Designing a nanobody against a CoA-transferase

The target was a CoA-transferase from Gammaproteobacteria, possibly a single domain of it: MIRGGHVDLTVLGAFEVDVNGNIASWMIPGKMVKGMGGAMDLVAGAENIIVVMTHASKSGESKLLPNCTLPLTGVGCIKRVLTDLALLDIADGTFILRERAPGVSIEEIVTRTAGKLFVPG

The starting nanobody, numbered sequentially along its chain, was: QVQLVETGGGLVQPGGSLRLSCTASGFTFSNGMMHWVRQAPGKGLEWLSGIVDSTGATFYADSVKGRFTISRDNAKNTLYLQMNSLQPDDTAVYFCAKQVFLDDYTDEFYWGQGTQVTVSS

The predicted pose of the binder on its target:
């Protein structure tokens, strides 16, 4: 049986991400992130990591935050997030809107993103 | 038991096309996303595309945007990746993944075994 652990490092789930690329998750399969910078160098394919998650909780609270509120499982390691509403990059202390799901307005994404959001022209 | 089986890989010349299939079985479907990910020889994993289960919204990595199309046939419980204008750099093992959102703070990932795509003259 091929374990999924070998491919889990590229596509991660999360409870929260923030504008500084921090991640809080119940589990990060096969990975322990220690400190800034160094842990990212240890992870094969670190530049290819994408967090895939819901944009907001069922109660409507944003999971894309200015600062994570839960204990971090990764520090400064996330550059790209895909949600059910949008594809976003993280750089320079901000989320950057790259694509929207069809039928989702920019206003809705702005409303459901608690962290700083840049919408390119 | 949840199983994902990729098919449709093979040898193709540059500029050619292939259609990959990923058939899911052994689970009650719930809210989530499905993804295509690849691993070129000696390289890390690369996320390529995702589709939101509930809305059918699709997203693509820049490296494949315009050439690859993700789609799904819910009646057949099958995910597809149509790959056009293939180049040697697209040579990789291609994996599908199923992400199931169990609640706001819990998800599960299921991965297929992969199918080889080789683009060579």
């Amino acid at each position: 049986m091929i374990r999924g652990g070998h491919v889990d490092l590229t596509v991660l789930g999360a409870f929260e991400v923030d504008v500084n690329g921090n991640i809080a998750s119940w589990m990060i399969p096969g990975k322990m992130v220690k400190g800034m910078g160094g842990a990212m160098d240890l992870v094969a394919g670190a530049e290819n990591i994408i967090v895939v998650m819901t944009h907001a909780s069922k109660s409507g609270e944003s999971k894309l935050l200015p600062n994570c509120t839960l204990p971090l499982t990764g520090v400064g390691c996330i550059k790209r997030v895909l949600t059910d509403l949008a594809l976003l990059d993280i750089a320079d202390g901000t989320f950057i809107l790259r694509e929207r799901a069809p039928g989702v307005s920019i206003e809705e994404i702005v409303t459901r993103t608690a962290g700083k959001l840049f919408v390119p022209g | 038991q949840v199983q994902l089986v990729e098919t449709g890989g093979g040898l193709v010349q540059p500029g050619g096309s292939l259609r990959l299939s990923c058939t899911a079985s052994g689970f009650t479907f719930s809210n989530g996303m499905m993804h295509w990910v690849r691993q070129a020889p000696g390289k890390g994993l690369e996320w390529l595309s995702g589709i939101v289960d509930s809305t059918g919204a699709t997203f693509y990595a820049d490296s494949v945007k315009g050439r690859f199309t993700i789609s799904r046939d819910n009646a057949k419980n099958t995910l597809y990746l149509q790959m056009n204008s293939l180049q040697p750099d697209d040579t990789a093992v291609y994996f599908c993944a199923k992400q199931v959102f169990l609640d706001d703070y819990t998800d599960e990932f299921y991965w297929g075994q992969g199918t080889q795509v080789t683009v060579s003259s």

Nothing here was measured at the bench; every structure and outcome is a prediction.

The first design combined F59V in CDR2 with T106L and D107L in CDR3, and it badly underperformed the starting nanobody in silico. Binder F59 had rested against target L82, A86, L87, E99, R100 and A101, while binder T106 and D107 only grazed the surface. Valine probably covered too little of that largely nonpolar patch, but the complex could not be modelled reliably and no single change could be blamed. The starting nanobody remained the reference, the design on which new changes were made and against which they were judged.

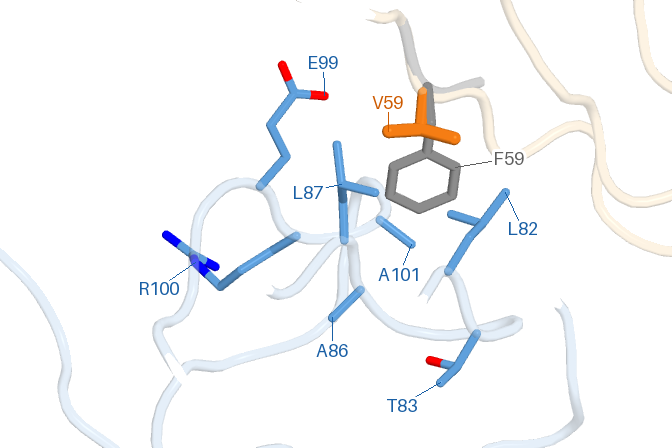
F59V laid onto the earlier pose, with the old side chain in gray, the new one in orange and target residues, including L82, A86 and L87, in blue. Dashes in these pictures mark polar contacts in a single prediction; the description keeps to bonds found in a majority of the models.

F101T, D104E and Y105M, all in CDR3, also underperformed by a wide margin. In the reference, binder F101 lay against target M53 and T54, binder Y105 met target F15, and binder D104 hydrogen-bonded to target K58 and K63. Removing the aromatic rings while lengthening the acidic side chain may have spoiled the fit of the loop, though there was no dependable pose to confirm it.

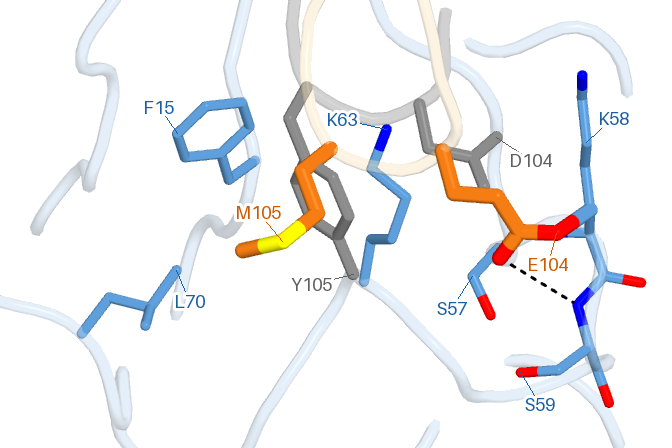
D104E and Y105M beside target F15, S57, K58 and K63.

With A57D in CDR2 and F101E and Y105S in CDR3, the next design underperformed severely. The original side chains had touched target A101, M53, T54 and F15, a mostly hydrophobic set of partners. Acids are costly to bury against such groups, and serine offers little surface, which could explain why this nanobody found no convincing position on the target.

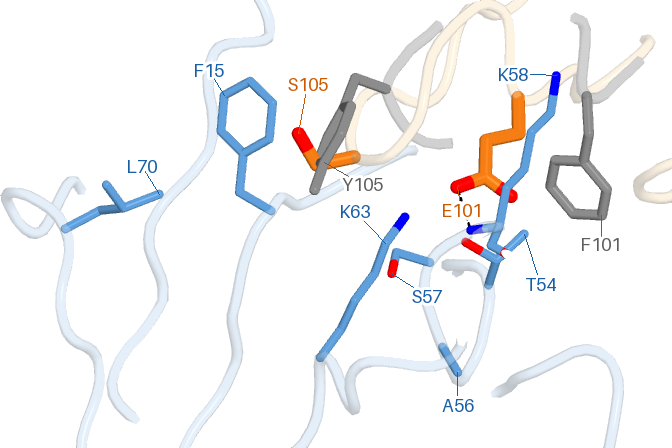
F101E and Y105S with target F15, T54, S57 and K58.

Q99N, alone in CDR3, outperformed the reference in silico. Binder Q99 had leaned on target V52 and hydrogen-bonded to its backbone; the shorter asparagine kept the contact but lost the bond. Meanwhile, binder F101 reached target V52, and the binder's framework residue W47 traded target V11 for L87. A smaller side chain may have let its hydrophobic neighbours settle more comfortably. This design became the reference.

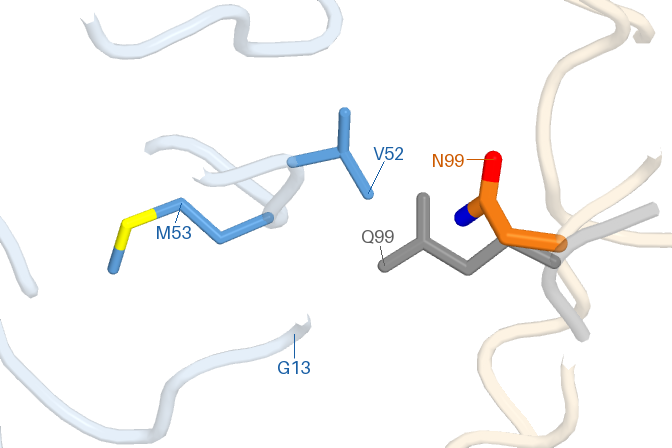
Q99N next to target G13, V52 and M53.

Pairing V52T in the binder's CDR2 with D107N in CDR3 gave a design that underperformed. Binder N107 gained a firmer contact with target G13 and a hydrogen bond to the backbone of target V52. However, threonine only brushed target D84, where valine had sat snugly, and binder N99 lost its contact with target V52. The new hydrogen bond apparently did not make up for looser packing elsewhere, and neither change was kept.

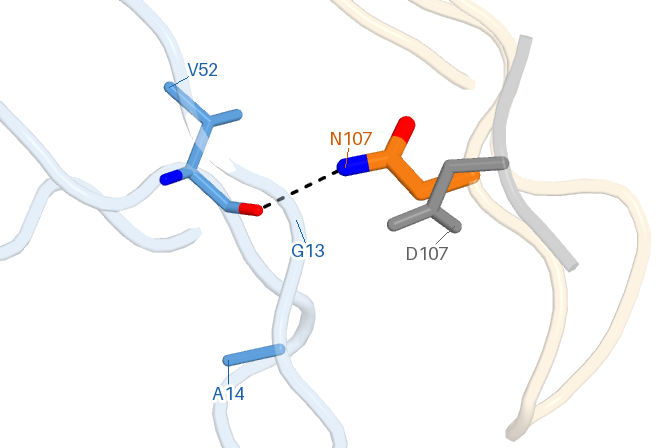
D107N near target G13, A14 and V52.

The CDR3 change F101W performed about level with the reference. Tryptophan kept the phenylalanine's contacts with target M53 and T54 and extended to D84, but target V52 lost its packing with binder positions 99, 101 and 109. The site seemed to accept a larger ring, with gains and losses roughly cancelling. The reference kept F101.

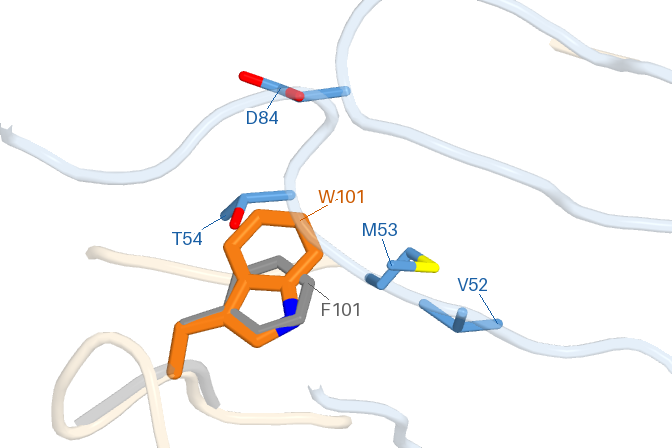
F101W among target V52, M53, T54 and D84.

A design carrying V52L in CDR2 with D103G and Y110E in CDR3 outperformed the reference in silico. Binder L52 met target D84 as valine had, binder G103 only skimmed target T54 and K58, and binder position 110 had no stable partner before or after. The clearest gain was at the binder's unchanged T106, which now sat against target G13 and hydrogen-bonded to the backbone of target V52, while binder M33 and F59 gave up some packing. Glycine's flexibility may have let CDR3 rearrange, but the changes were not tested separately. All three were carried into the new reference.

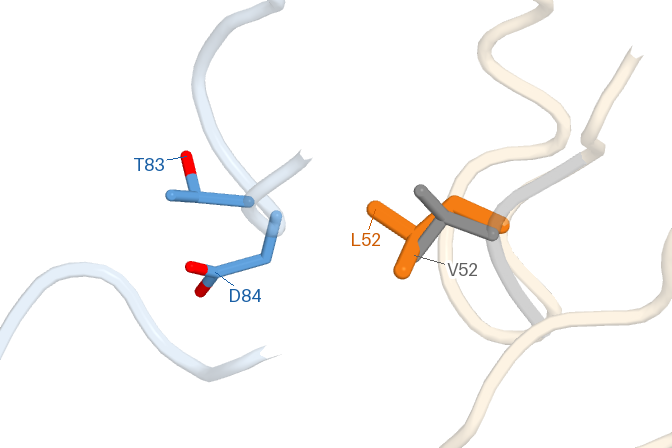
Binder V52L beside target T83 and D84.

Changing that CDR2 position again, with L52Y, produced a design that underperformed. Tyrosine still lay against target D84, while nearby binder F59 gained target L85 and lost E99. These small differences did not clearly explain the result, although the bulkier ring may have nudged CDR2 out of its preferred position. Leucine stayed.

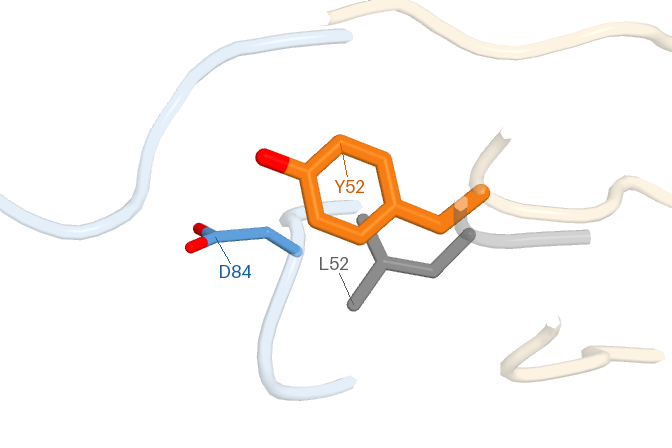
L52Y next to target D84.

L52I in CDR2, together with G103S and F109L in CDR3, underperformed heavily. Binder I52 and S103 had the same partners as their predecessors, but binder L109 kept only target V11, where phenylalanine had also reached target V52. The whole nanobody shifted on the target as well. Losing a ring that spanned those valines was one plausible cause, and losing glycine's freedom was another.

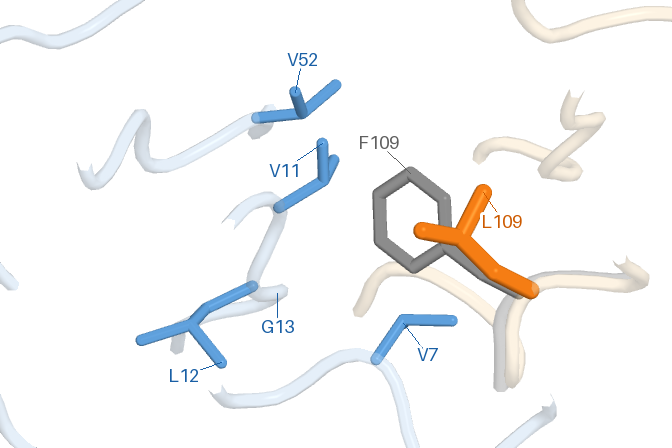
F109L with target V11, L12, G13 and V52.

The combination of F59M in CDR2 with D104N and F109L in CDR3 greatly underperformed the reference. It took away the binder's rings at the target L82 patch and at target V11 and V52. It also neutralized binder D104, whose negative charge probably suited the neighbouring target lysines K58 and K63. No trustworthy pose emerged, and any of these losses could have contributed.

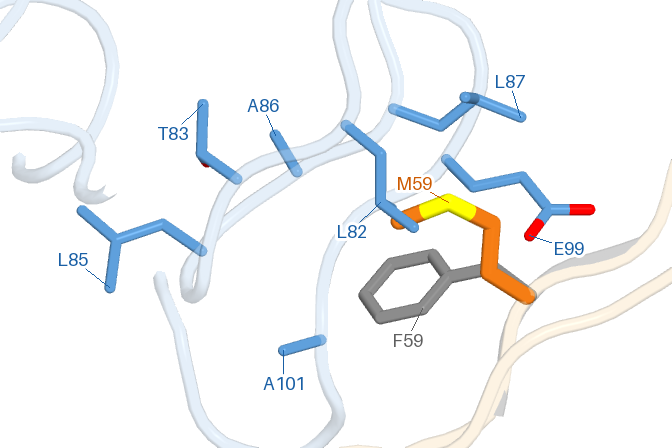
F59M laid onto the earlier pose, near target L82, A86, L87 and A101.

Next came H35T in CDR1 and F101K in CDR3, a pair that underperformed sharply in silico. Binder H35 and F101 had both pressed against target V52, with F101 also covering target M53 and T54. A short threonine and a charged lysine were probably poor replacements for rings on this hydrophobic strand, though the variant's placement was too uncertain to tell.

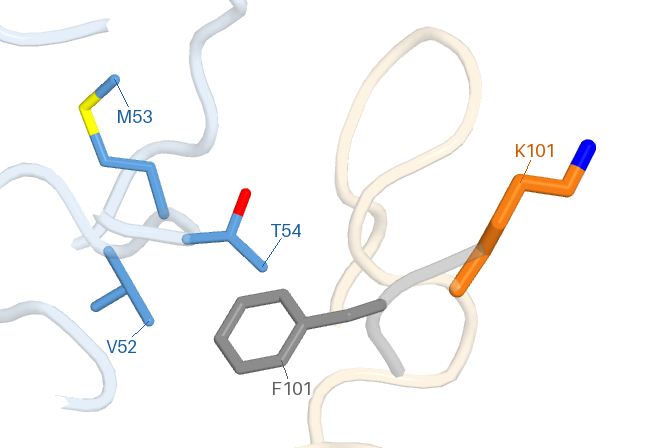
F101K overlaid on the earlier pose, beside target V52, M53 and T54.

On its own, T106L in CDR3 underperformed by a large margin. Threonine had fitted against target G13 and hydrogen-bonded to the backbone of target V52. Leucine, larger and without a hydroxyl, did neither and made only glancing contact with target F15, S25 and W26. The effect spread, as binder D104 lost its backbone hydrogen bond to target K63 and binder F59 lost target L87. This isolated change suggested that a small polar residue here helped seat the whole loop.

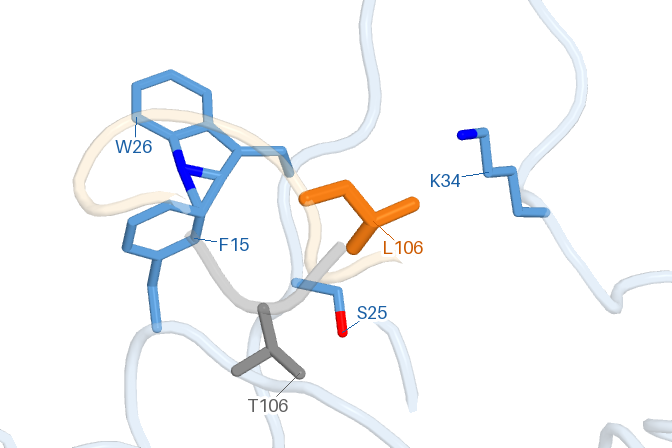
T106L near target F15, S25 and W26, with the old binder laid onto the new pose.

When F59R in CDR2 was joined by Y105H in CDR3, the design underperformed badly. Arginine brought a charge to the position that had covered target L82, A86 and L87, and histidine offered target F15 a smaller, more polar ring than tyrosine. Both could have weakened hydrophobic packing, but the prediction gave no reliable new contacts to inspect.

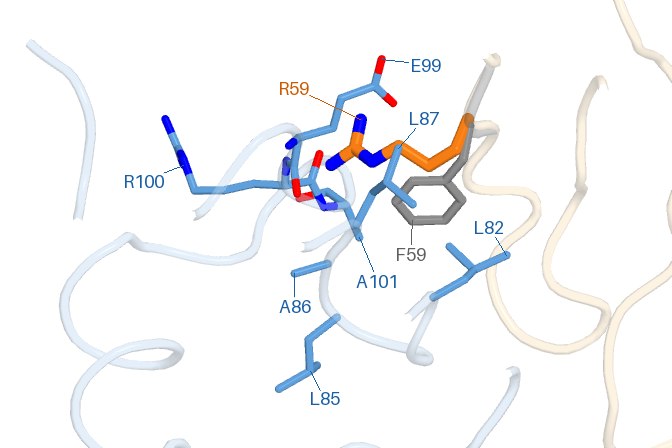
F59R placed on the earlier pose, among target L82, A86, L87 and E99.

M33Q, A57N and Y105I, one change in each CDR, together underperformed severely. In the reference, binder M33 touched target L82, binder A57 touched target A101, and binder Y105 touched target F15. The complex could not be placed with confidence, perhaps because polar amides now faced nonpolar partners and a branched side chain stood in for a flat ring.

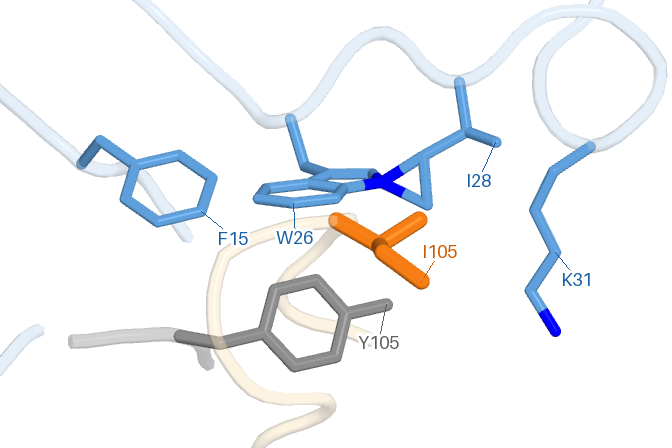
Y105I superimposed on the earlier pose, with target F15, W26 and I28.

Another design paired F59K in CDR2 with T106M in CDR3 and strongly underperformed in silico. Lysine put a charge where phenylalanine had covered the target L82 patch, and methionine had no hydroxyl to offer the backbone of target V52. Although no clear pose was found, the result matched the earlier designs that altered these binder positions.

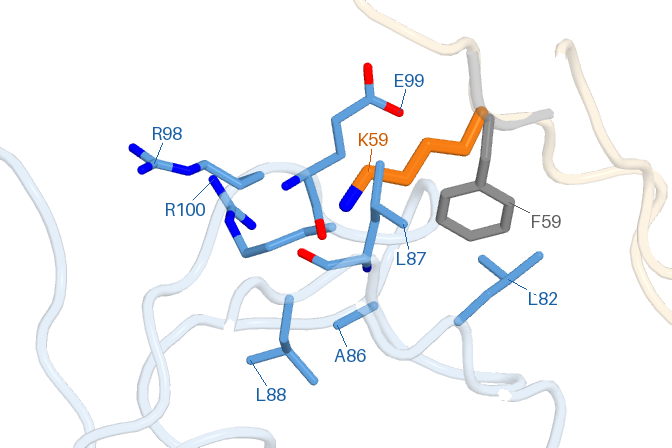
F59K laid onto the earlier pose, beside target L82, A86, L87 and E99.

The CDR3 changes G103S and Y105N underperformed the reference by a long way. Binder G103 had hardly met the target, so serine may have acted through the shape of the loop, while asparagine removed the ring that had rested on target F15. The resulting pose was uncertain, and the two effects could not be separated.

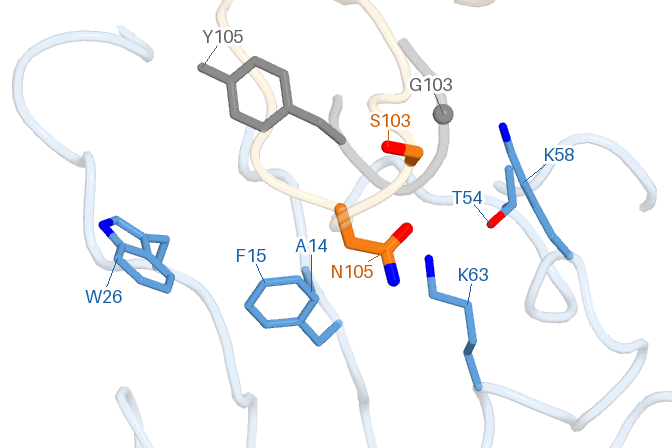
G103S and Y105N near target A14, F15, T54 and K58.

F101W and D107G, both in CDR3, outperformed the reference in silico. This time tryptophan held target V52 as well as M53 and T54, just as phenylalanine had, and binder position 107 had no lasting contact in either form. Elsewhere, binder F59 gained target L85 and lost L87 and E99. These contacts did not readily explain the improvement. Glycine may have helped the loop accommodate the larger ring, but the earlier, neutral F101W was made on a different reference, so D107G could not take sole credit. Both changes were kept.

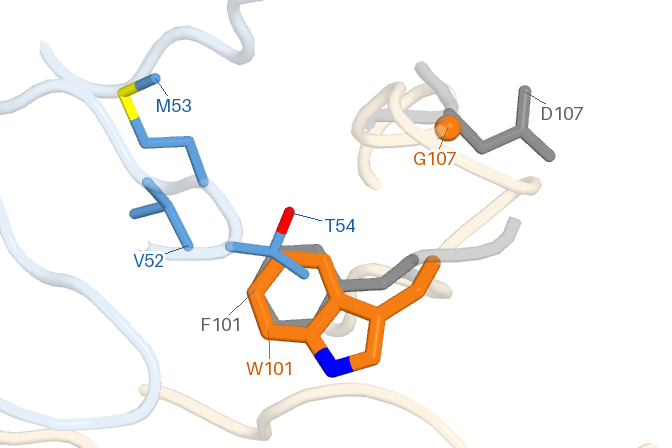
F101W and D107G with target V52, M53 and T54.

That design was the best overall. Carrying V52L, Q99N, F101W, D103G, D107G and Y110E, it far outperformed the starting nanobody in silico, and its interface was predicted with confidence.

Its sequence was: QVQLVETGGGLVQPGGSLRLSCTASGFTFSNGMMHWVRQAPGKGLEWLSGILDSTGATFYADSVKGRFTISRDNAKNTLYLQMNSLQPDDTAVYFCAKNVWLGDYTGEFEWGQGTQVTVSS

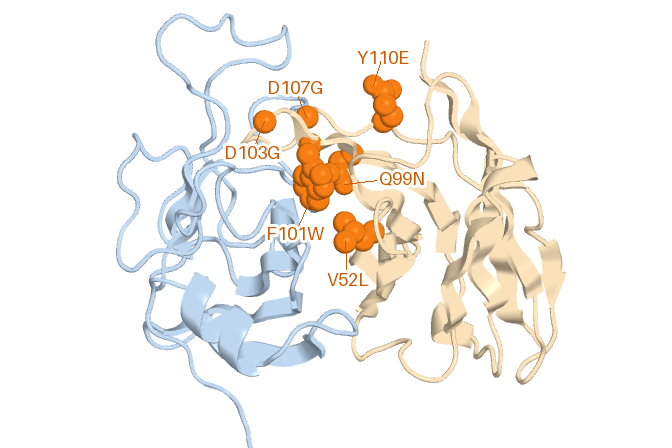
The whole final complex, with the target in pale blue, the binder in pale orange and the side chains that differ from the start as orange spheres.

Against this target, the predictions favored aromatic side chains on the hydrophobic patches: binder F59 over target L82 and A86, binder W101 or F101 along target V52 to T54, binder Y105 on target F15, and binder F109 across target V11 and V52. Every design that replaced one of these with a smaller or nonaromatic residue underperformed badly, though always alongside other changes. Binder M33, H35 and A57 added packing, as did the framework's L45, W47 and W111, and binder K65 formed a salt bridge with target E99.

The predictions also favored short polar residues where CDR3 met the target's backbone, most clearly binder T106 at target V52 and, less certainly, binder D104 at target K58. Leucine did better than tyrosine at binder position 52, and asparagine better than glutamine at 99. Glycines at binder positions 103 and 107 arrived in improved designs, possibly by letting the loop settle. The changes to avoid were charged or small polar residues on the hydrophobic patches, a bulky ring at binder position 52, and a large nonpolar side chain in place of binder T106.